The antibody Fv in this exercise covers a mostly helical surface of the bacterial pyrroloquinoline quinone biosynthesis protein PqqD. One long helix runs through the site, presenting glutamates, lysines and hydrophobic side chains, while a second helix, a short strand and nearby loops complete the patch.

Target sequence: MLNKKLKLSPSVLKRFEPSVGYCFYNARNKACINTDYTSGTIVAALDGTLSVKEVLDILLENNKDVSSETLKEKLVNIFETLLKEEFLDEID

Starting antibody: VH: QVQLKESGPDLVQPSQTLSLTCTVSGFSLTSYSVHWVRQPPGKGLEWVGTLRVDGSEYYNSALKSRLSISRDTSKNQVFLKLSSLETEDTAMYYCTRLKVPYIFVAYFDYWGQGTSVTVSS VL: DIQMTQTTSSLSASLGDRVTFSCRASQDIDNNLNWYQQKPDGTVKLLIFYAYVLESGVPSRFSGSGSGTDYSLTIANLEQEDFATYFCQQDYSLPWTFGSGTKLEIK

Predicted starting complex, target first:
Amino acid sequence: MLNKKLKLSPSVLKRFEPSVGYCFYNARNKACINTDYTSGTIVAALDGTLSVKEVLDILLENNKDVSSETLKEKLVNIFETLLKEEFLDEID
Amino acid sequence: QVQLKESGPDLVQPSQTLSLTCTVSGFSLTSYSVHWVRQPPGKGLEWVGTLRVDGSEYYNSALKSRLSISRDTSKNQVFLKLSSLETEDTAMYYCTRLKVPYIFVAYFDYWGQGTSVTVSS
Amino acid sequence: DIQMTQTTSSLSASLGDRVTFSCRASQDIDNNLNWYQQKPDGTVKLLIFYAYVLESGVPSRFSGSGSGTDYSLTIANLEQEDFATYFCQQDYSLPWTFGSGTKLEIK
């Protein structure tokens, strides 16, 4: 996972909902997910230019009280889920 | 329907190796990690460890030297092995699924029924 | 490791009562606090995550509150099924740690 570069799938429509966060709708499989503002901003910004490790390193720099192993556990889980449900695409 | 079920021996002897199996259904082990949690009699819950969805391991440091967690994704099974058993390893053992809805938030959304393990001579 | 403290080991209450459970973390955990119910048969169920968000299918009589180091679970209008043990758990830093639990008993 850490070496993968991920991009928001072109089939995904995103909508920012004030007071709620983000809603992502996948037109390919008709799935919908809601995220908080922070998670939605990160996911919506995935364009395949950064590896998961680089995303992790940026998050750690901006969240210095959070351990690397803790953030890795959470980040790998949510990205694998989004990849499996086709909200994200892997870039070679 | 998401389900987890623990299985294994209910009585083992000190110095032996405990082997437990968690059988899952309704989700893929490549999408959600399964964690082991145990509860000694009359005490609180203790996180034991996990095999991450990418196959990397992370264990409670107190158990790390005796612990091995593995999986067979094609059989929907997660395995726990705990070697050099002590009477203090007597506990209810649970497998549970981690859900991460947001990057900084995680919780155990589905639990197995638990399996009771007694370590006694 | 982050220690989770539930100082009350048991509470007694009657049907229809309002009860509150307390949980304290040894450091600020930024609302990374989850509540679980354990029935007498050992089954465990998630009630609340992120301090105050109700898990799907959990009755609205359950609520969570708190911030920083101090958190609470409240049950309004107790029902027979609510007599169980309640655990808090932090997801701020590995290893995940749990409180020792508070058992709710019928009066």

Heavy-chain residues carry the prefix H:, light-chain residues carry L:, and target residues have none. Numbering runs sequentially along each chain rather than following an antibody scheme. Every structure and binding verdict here comes from computation, and none from experiment. Each variant is compared with the parent sequence, the best design up to that point.

## Variant 1: L:S93N

What happens when a serine in CDR-L3 becomes asparagine?

Prediction: L:S93N ranks higher and is carried forward. L:Ser93 only grazes Ser67 and Thr70, whereas L:Asn93 hydrogen-bonds to Thr70 and to the backbone of Asp65 and Ser67. Its neighbour L:Tyr92 also settles against Asp65. The longer side chain, with an amide that can both donate and accept hydrogen bonds, probably reaches polar groups on this target loop that serine leaves unused.

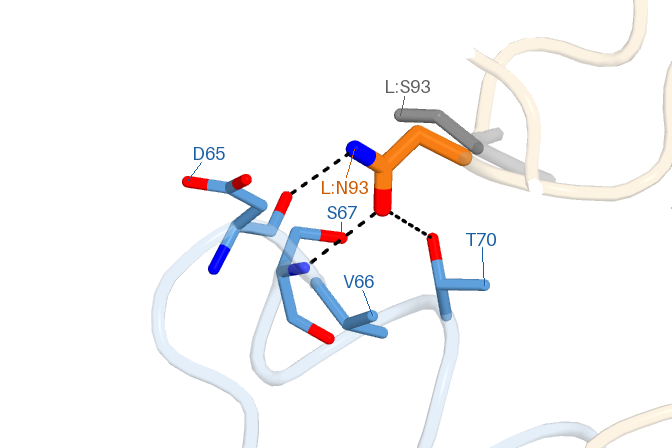
L:S93N beside Asp65, Val66, Ser67 and Thr70, with the old side chain in gray, the new one in orange and the target's residues in blue. Here and below, any dashes link polar atoms that lie close in one sampled model; the description keeps to bonds found in a majority of the models.

## Variant 2: H:Y102N

How does asparagine compare with this CDR-H3 tyrosine?

Prediction: H:Y102N is a poorer predicted binder, so the tyrosine stays. H:Tyr102 lies against Thr35 and Asp36, but asparagine keeps only Asp36. Next door, H:Ile103 loses its packing with Ser39 and Ile42 and meets Leu59, while H:Asp54 picks up Met1. The broad ring may both cover target surface and help position the adjacent isoleucine.

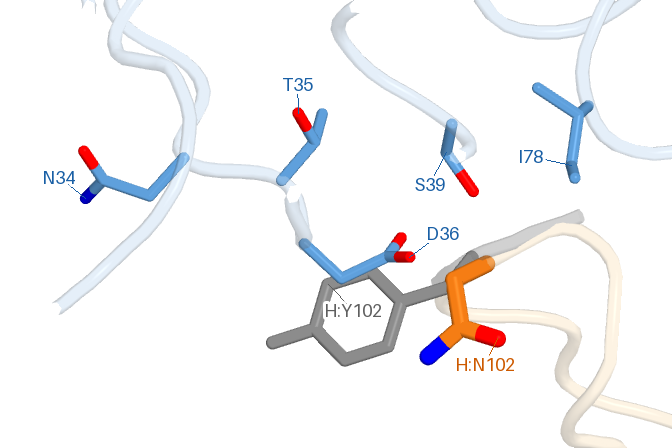
H:Y102N with Asn34, Thr35, Asp36, Ser39 and Ile78.

## Variant 3: L:D91E

What does lengthening an acidic side chain in CDR-L3 do?

Prediction: L:D91E is predicted to be tolerated, ranking about level with the parent sequence, which is kept. Like aspartate, glutamate forms a salt bridge with Lys74 and hydrogen-bonds to it through the binder's backbone. Elsewhere, H:His35 gains packing against Glu73. The flexible lysine can apparently pair with a carboxylate at either length.

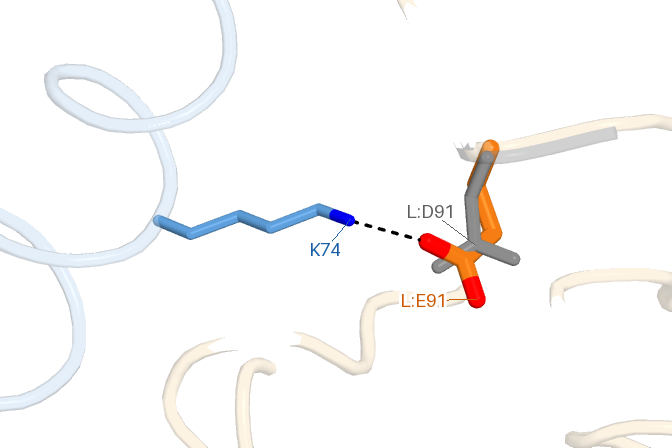
L:D91E with Lys74.

## Variant 4: L:N31D

What is the effect of adding a negative charge to CDR-L1?

Prediction: L:N31D is predicted to improve binding and joins L:S93N in the parent sequence. Neither the asparagine nor the aspartate has a lasting contact with the target, so the contacts do not explain the gain. Longer-range electrostatics or a change in loop shape is possible, but neither is established.

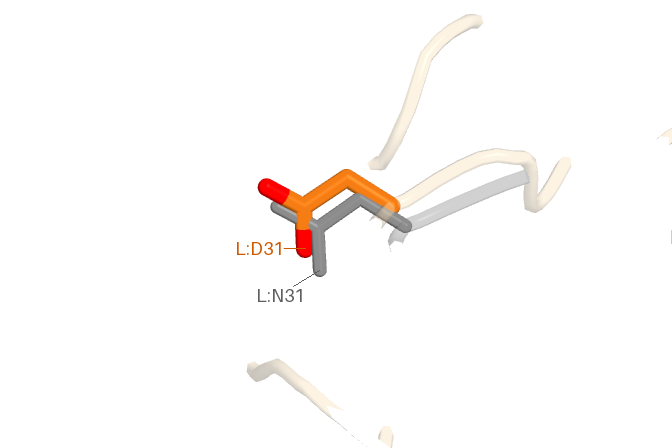
L:N31D, with no target residue near enough to be drawn.

## Variant 5: H:A106W

What follows when a CDR-H3 alanine is exchanged for tryptophan?

Prediction: H:A106W ranks far lower and is dropped. H:Ala106 rests against Lys74, a residue also held by H:Val100, H:Phe104 and L:Asp91. The variant yields no reliable model of the complex, so its contacts cannot be read. A plausible inference is that this crowded spot fits a methyl group but not an indole.

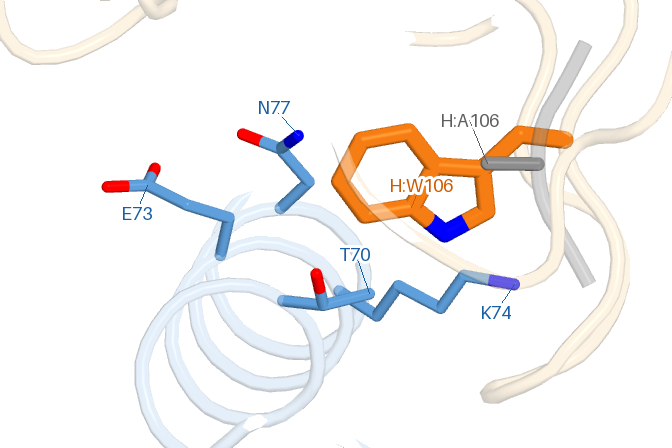
H:A106W with Thr70, Glu73, Lys74 and Asn77.

## Variant 6: L:L94T

How does threonine fare in place of this CDR-L3 leucine?

Prediction: With L:L94T, predicted affinity is much lower, and leucine is retained. L:Leu94 packs against Glu69 and Thr70, and its backbone hydrogen-bonds to Thr70. Threonine keeps those Thr70 contacts and adds a side-chain hydrogen bond, but no longer reaches Glu69. Even a charged residue offers carbon atoms to pack against, and covering them seems to matter more here than the added polar bond.

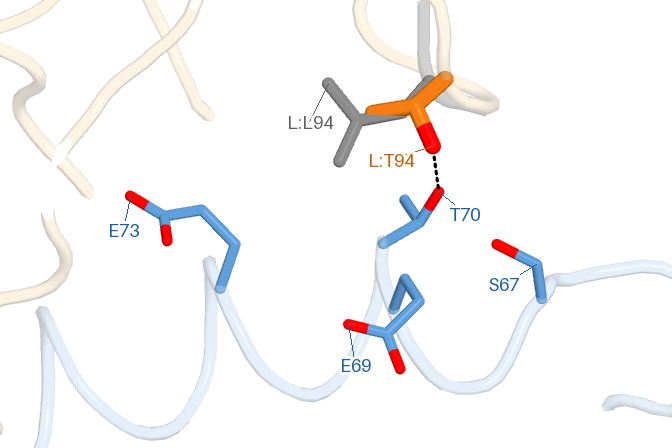
L:L94T with Ser67, Glu69, Thr70 and Glu73.

## Variant 7: H:F104H

What comes of swapping one aromatic ring for another in CDR-H3?

Prediction: H:F104H is predicted to be severely damaging and is not kept. H:Phe104 nestles among Thr38, Asn63 and Leu71, with its backbone hydrogen-bonded to Lys74. The histidine variant cannot be placed on the target with confidence. Imidazole is smaller and more polar than a phenyl ring, which may make it a poor filler for this partly hydrophobic niche.

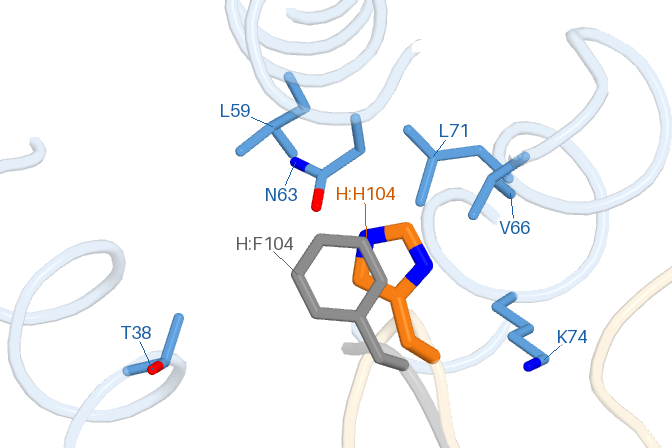
H:F104H, with the variant laid onto the parent sequence's pose, among Thr38, Leu59, Asn63, Val66, Leu71 and Lys74.

## Variant 8: H:V105H

How does the design respond to histidine at the next CDR-H3 position?

Prediction: H:V105H is a much poorer predicted binder, so valine remains. H:Val105 only brushes Lys74, and the variant gives no trustworthy binding arrangement. So faint a contact does not account for the loss. Valine may instead support the shape of the loop that presents H:Ile103 and H:Phe104.

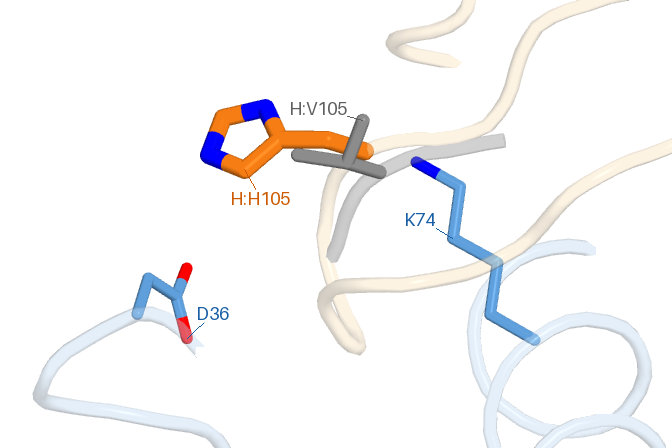
H:V105H with Asp36 and Lys74.

## Variant 9: H:Y102A

What if the CDR-H3 tyrosine is trimmed to a methyl group?

Prediction: H:Y102A is predicted to impair binding greatly and is set aside. The packing of the ring on Thr35 and Asp36 gives way to glancing contacts with Asp36, Ser39 and Ile78, and L:Trp96 loses touch with Glu73. The drop is larger than with asparagine, which still packs on Asp36, suggesting that side-chain coverage counts here.

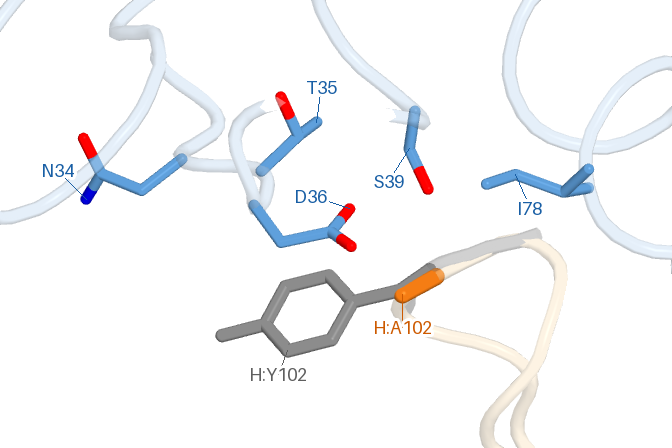
H:Y102A with Asn34, Thr35, Asp36, Ser39 and Ile78.

## Variant 10: H:S33Y

What changes when a CDR-H1 serine becomes tyrosine?

Prediction: H:S33Y ranks far below the parent sequence, which stands. H:Ser33 hydrogen-bonds to Glu73 and Asn77. Tyrosine gives up these bonds, instead packing on Glu73 and hydrogen-bonding to Glu80. CDR-H2 is affected too: H:Arg52 loses its bond to the Glu69 backbone, and H:Val53 and H:Asp54 come away from Val76. The ring probably carries its hydroxyl too far out and disturbs the close fit against the helix.

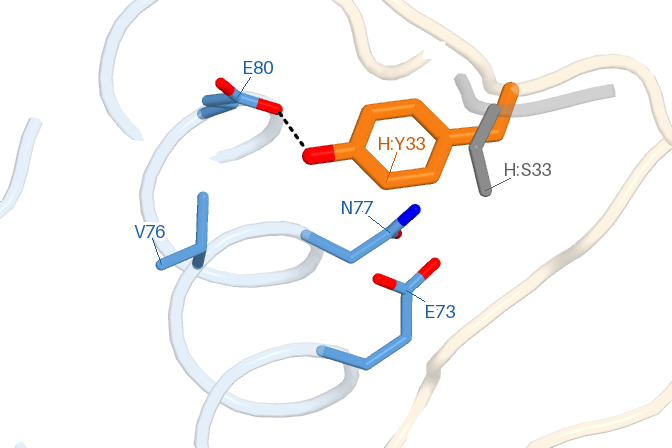
H:S33Y with Glu73, Val76, Asn77 and Glu80.

## Variant 11: L:D91Q

How does a neutral amide perform in place of the CDR-L3 aspartate?

Prediction: Predicted affinity falls sharply with L:D91Q, and the mutation is discarded. The backbone bond to Lys74 survives, but the salt bridge becomes an ordinary hydrogen bond, while H:Asp54 gains contact with Met1. Glutamate is nearly the same size as glutamine and is tolerated, so the missing negative charge is the likely cause.

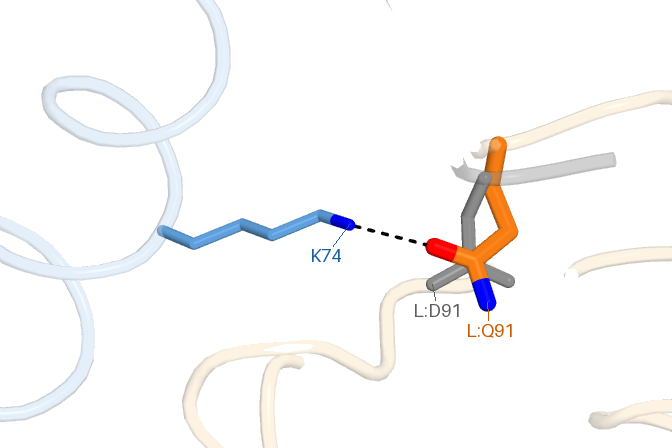
L:D91Q with Lys74.

## Variant 12: H:H35K

What does lysine do in place of the CDR-H1 histidine?

Prediction: H:H35K ranks lower, leaving the parent sequence unchanged. H:His35 packs against Glu73 and hydrogen-bonds to it. Lysine forms a salt bridge there instead, and L:Trp96 gains packing on Lys74. However, H:Ser33 loses hydrogen bonds to Glu73 and Asn77, and H:Arg52 loses its bond to the Glu69 backbone. The new charge pair appears not to repay the disruption of the surrounding network.

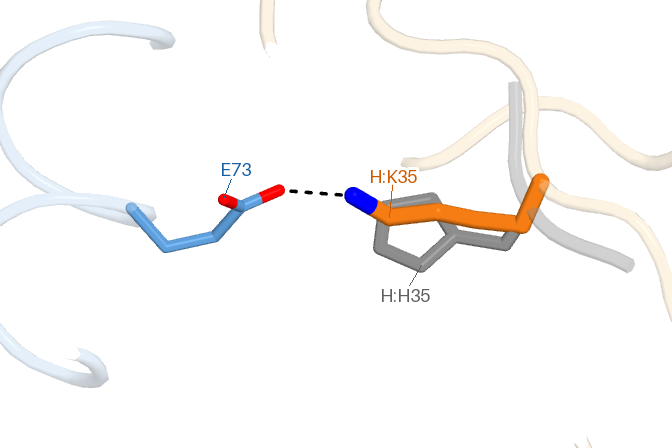
H:H35K with Glu73.

## Variant 13: H:Y102G

What happens with no side chain at all in place of the CDR-H3 tyrosine?

Prediction: H:Y102G is a far poorer predicted binder and is not adopted. Glycine loses the packing on Thr35 and Asp36, merely skimming Asp36, Ser39 and Ile78. Both H:Val100 and H:Ile103 let go of Ile78, though H:Ile103 gains Leu59. As with alanine, lost coverage is a likely cause, and glycine's flexibility may also loosen the loop.

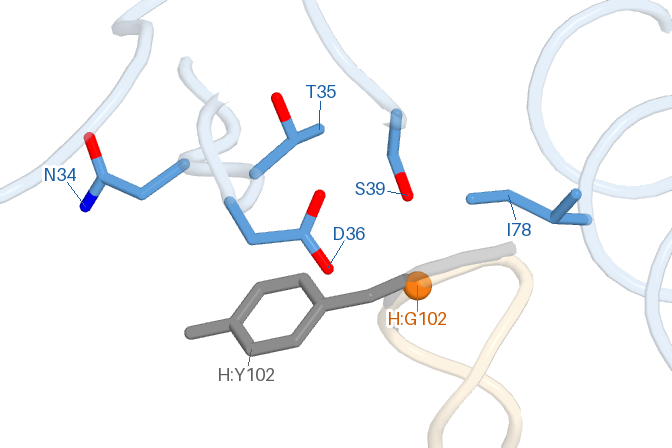
H:Y102G with Asn34, Thr35, Asp36, Ser39 and Ile78.

## Variant 14: H:R52S

What results from replacing a CDR-H2 arginine with serine?

Prediction: H:R52S ranks far higher and enters the parent sequence. H:Arg52 forms salt bridges with Glu69 and Glu73, bonds to the Glu69 backbone and packs on Glu73, but its positive charge also lies close to Lys72. Serine simply hydrogen-bonds to Glu73.

With the arginine gone, Lys72 forms a salt bridge with H:Asp54 and a hydrogen bond with H:Ser56, and H:Tyr58 packs on Glu73. Some contacts disappear: H:Ser31 with Thr81, H:Val53 with Glu80, and L:Trp96 with Glu73. Removing both bulk and repulsion probably lets CDR-H2 engage Lys72, outweighing the lost salt bridges.

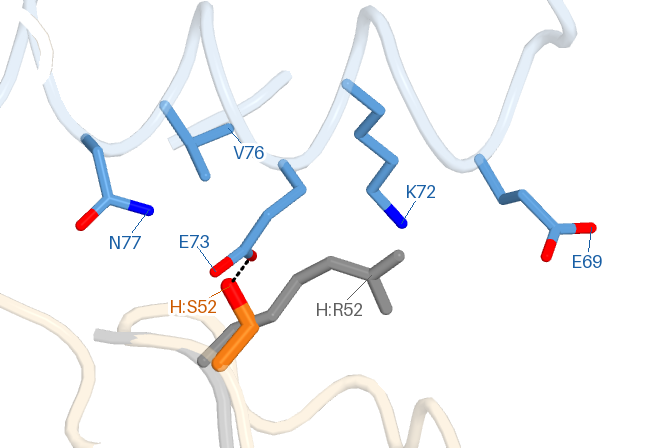
H:R52S with Glu69, Lys72, Glu73, Val76 and Asn77.

## Variant 15: L:L94K

How does lysine compare with the CDR-L3 leucine?

Prediction: L:L94K is predicted to be strongly damaging, so leucine stays. Lysine keeps the backbone bond to Thr70 but trades packing on Glu69 and Thr70 for packing and a salt bridge with Glu73. H:Ser33 and H:Ser52 both lose their hydrogen bonds to that glutamate, as though lysine competes for it. Threonine also gives up the Glu69 packing, pointing to the value of leucine's hydrophobic reach.

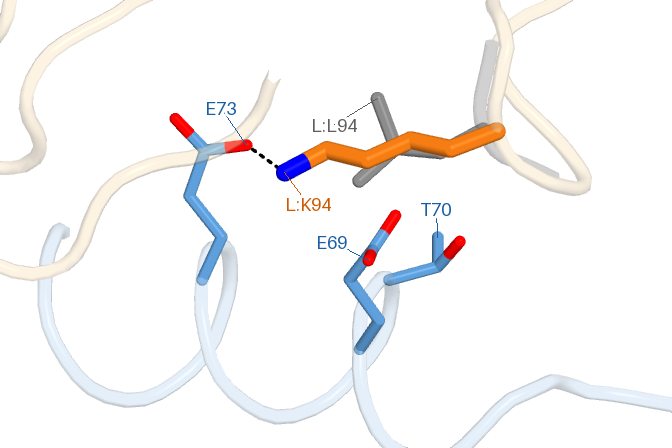
L:L94K with Glu69, Thr70 and Glu73.

## Variant 16: L:Y92F

What is the effect of removing the hydroxyl from a CDR-L3 tyrosine?

Prediction: L:Y92F leaves predicted affinity essentially unchanged, and the parent sequence keeps tyrosine. L:Tyr92 packs on Val66, and phenylalanine does the same while also touching Asp65. The ring seems to supply the contact, with little contribution from the hydroxyl.

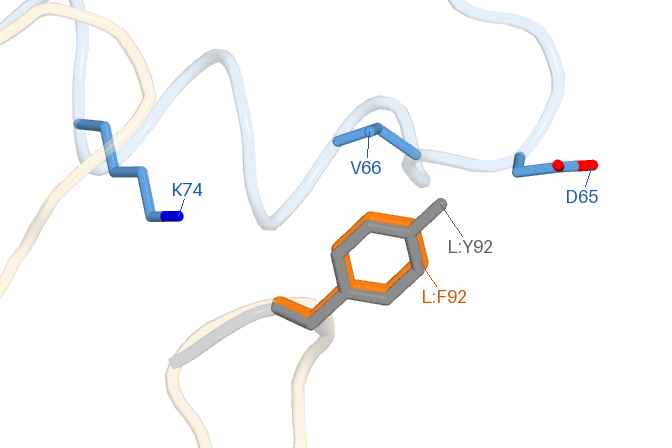
L:Y92F with Asp65, Val66 and Lys74.

## The resulting design

The best design is variant 14, which combines L:S93N, L:N31D and H:R52S. It ranks far above the starting antibody, and its interface is modelled with confidence.

Final antibody: VH: QVQLKESGPDLVQPSQTLSLTCTVSGFSLTSYSVHWVRQPPGKGLEWVGTLSVDGSEYYNSALKSRLSISRDTSKNQVFLKLSSLETEDTAMYYCTRLKVPYIFVAYFDYWGQGTSVTVSS VL: DIQMTQTTSSLSASLGDRVTFSCRASQDIDDNLNWYQQKPDGTVKLLIFYAYVLESGVPSRFSGSGSGTDYSLTIANLEQEDFATYFCQQDYNLPWTFGSGTKLEIK

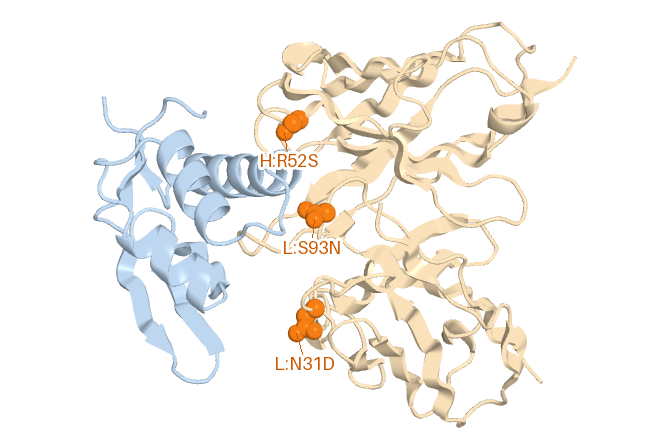
The whole final complex, with the target in pale blue, the binder in pale orange and the side chains that differ from the start as orange spheres.

## What this target wants from a binder

Along the long helix, the predictions favor a negative charge at L:91, either aspartate or glutamate, to pair with Lys74. Around Glu73 they favor compact hydrogen-bonding residues: H:Ser33, H:His35 and H:Ser52. A small residue at H:52 also appears to free Lys72 for H:Asp54 and H:Ser56.

CDR-H3 supplies much of the packing, with H:Val100 and H:Ile103 against Ile78 and its surroundings. The preferred side chains are a broad ring at H:102, a nonpolar ring at H:104, valine at H:105 and a small residue at H:106. In the light chain, the predictions favor leucine at L:94 over Glu69 and Thr70, asparagine at L:93 for the Asp65 to Ser67 loop, and either tyrosine or phenylalanine at L:92. Aspartate at L:31 is also preferred, for reasons the contacts do not reveal.

The predictions argue against bulky rings at H:33 and H:106, histidine at H:104 or H:105, shrinking H:102 and neutralizing L:91. They also disfavor long, positively charged side chains aimed at Glu73: at H:35, H:52 and L:94, each forms a salt bridge yet ranks below an uncharged alternative.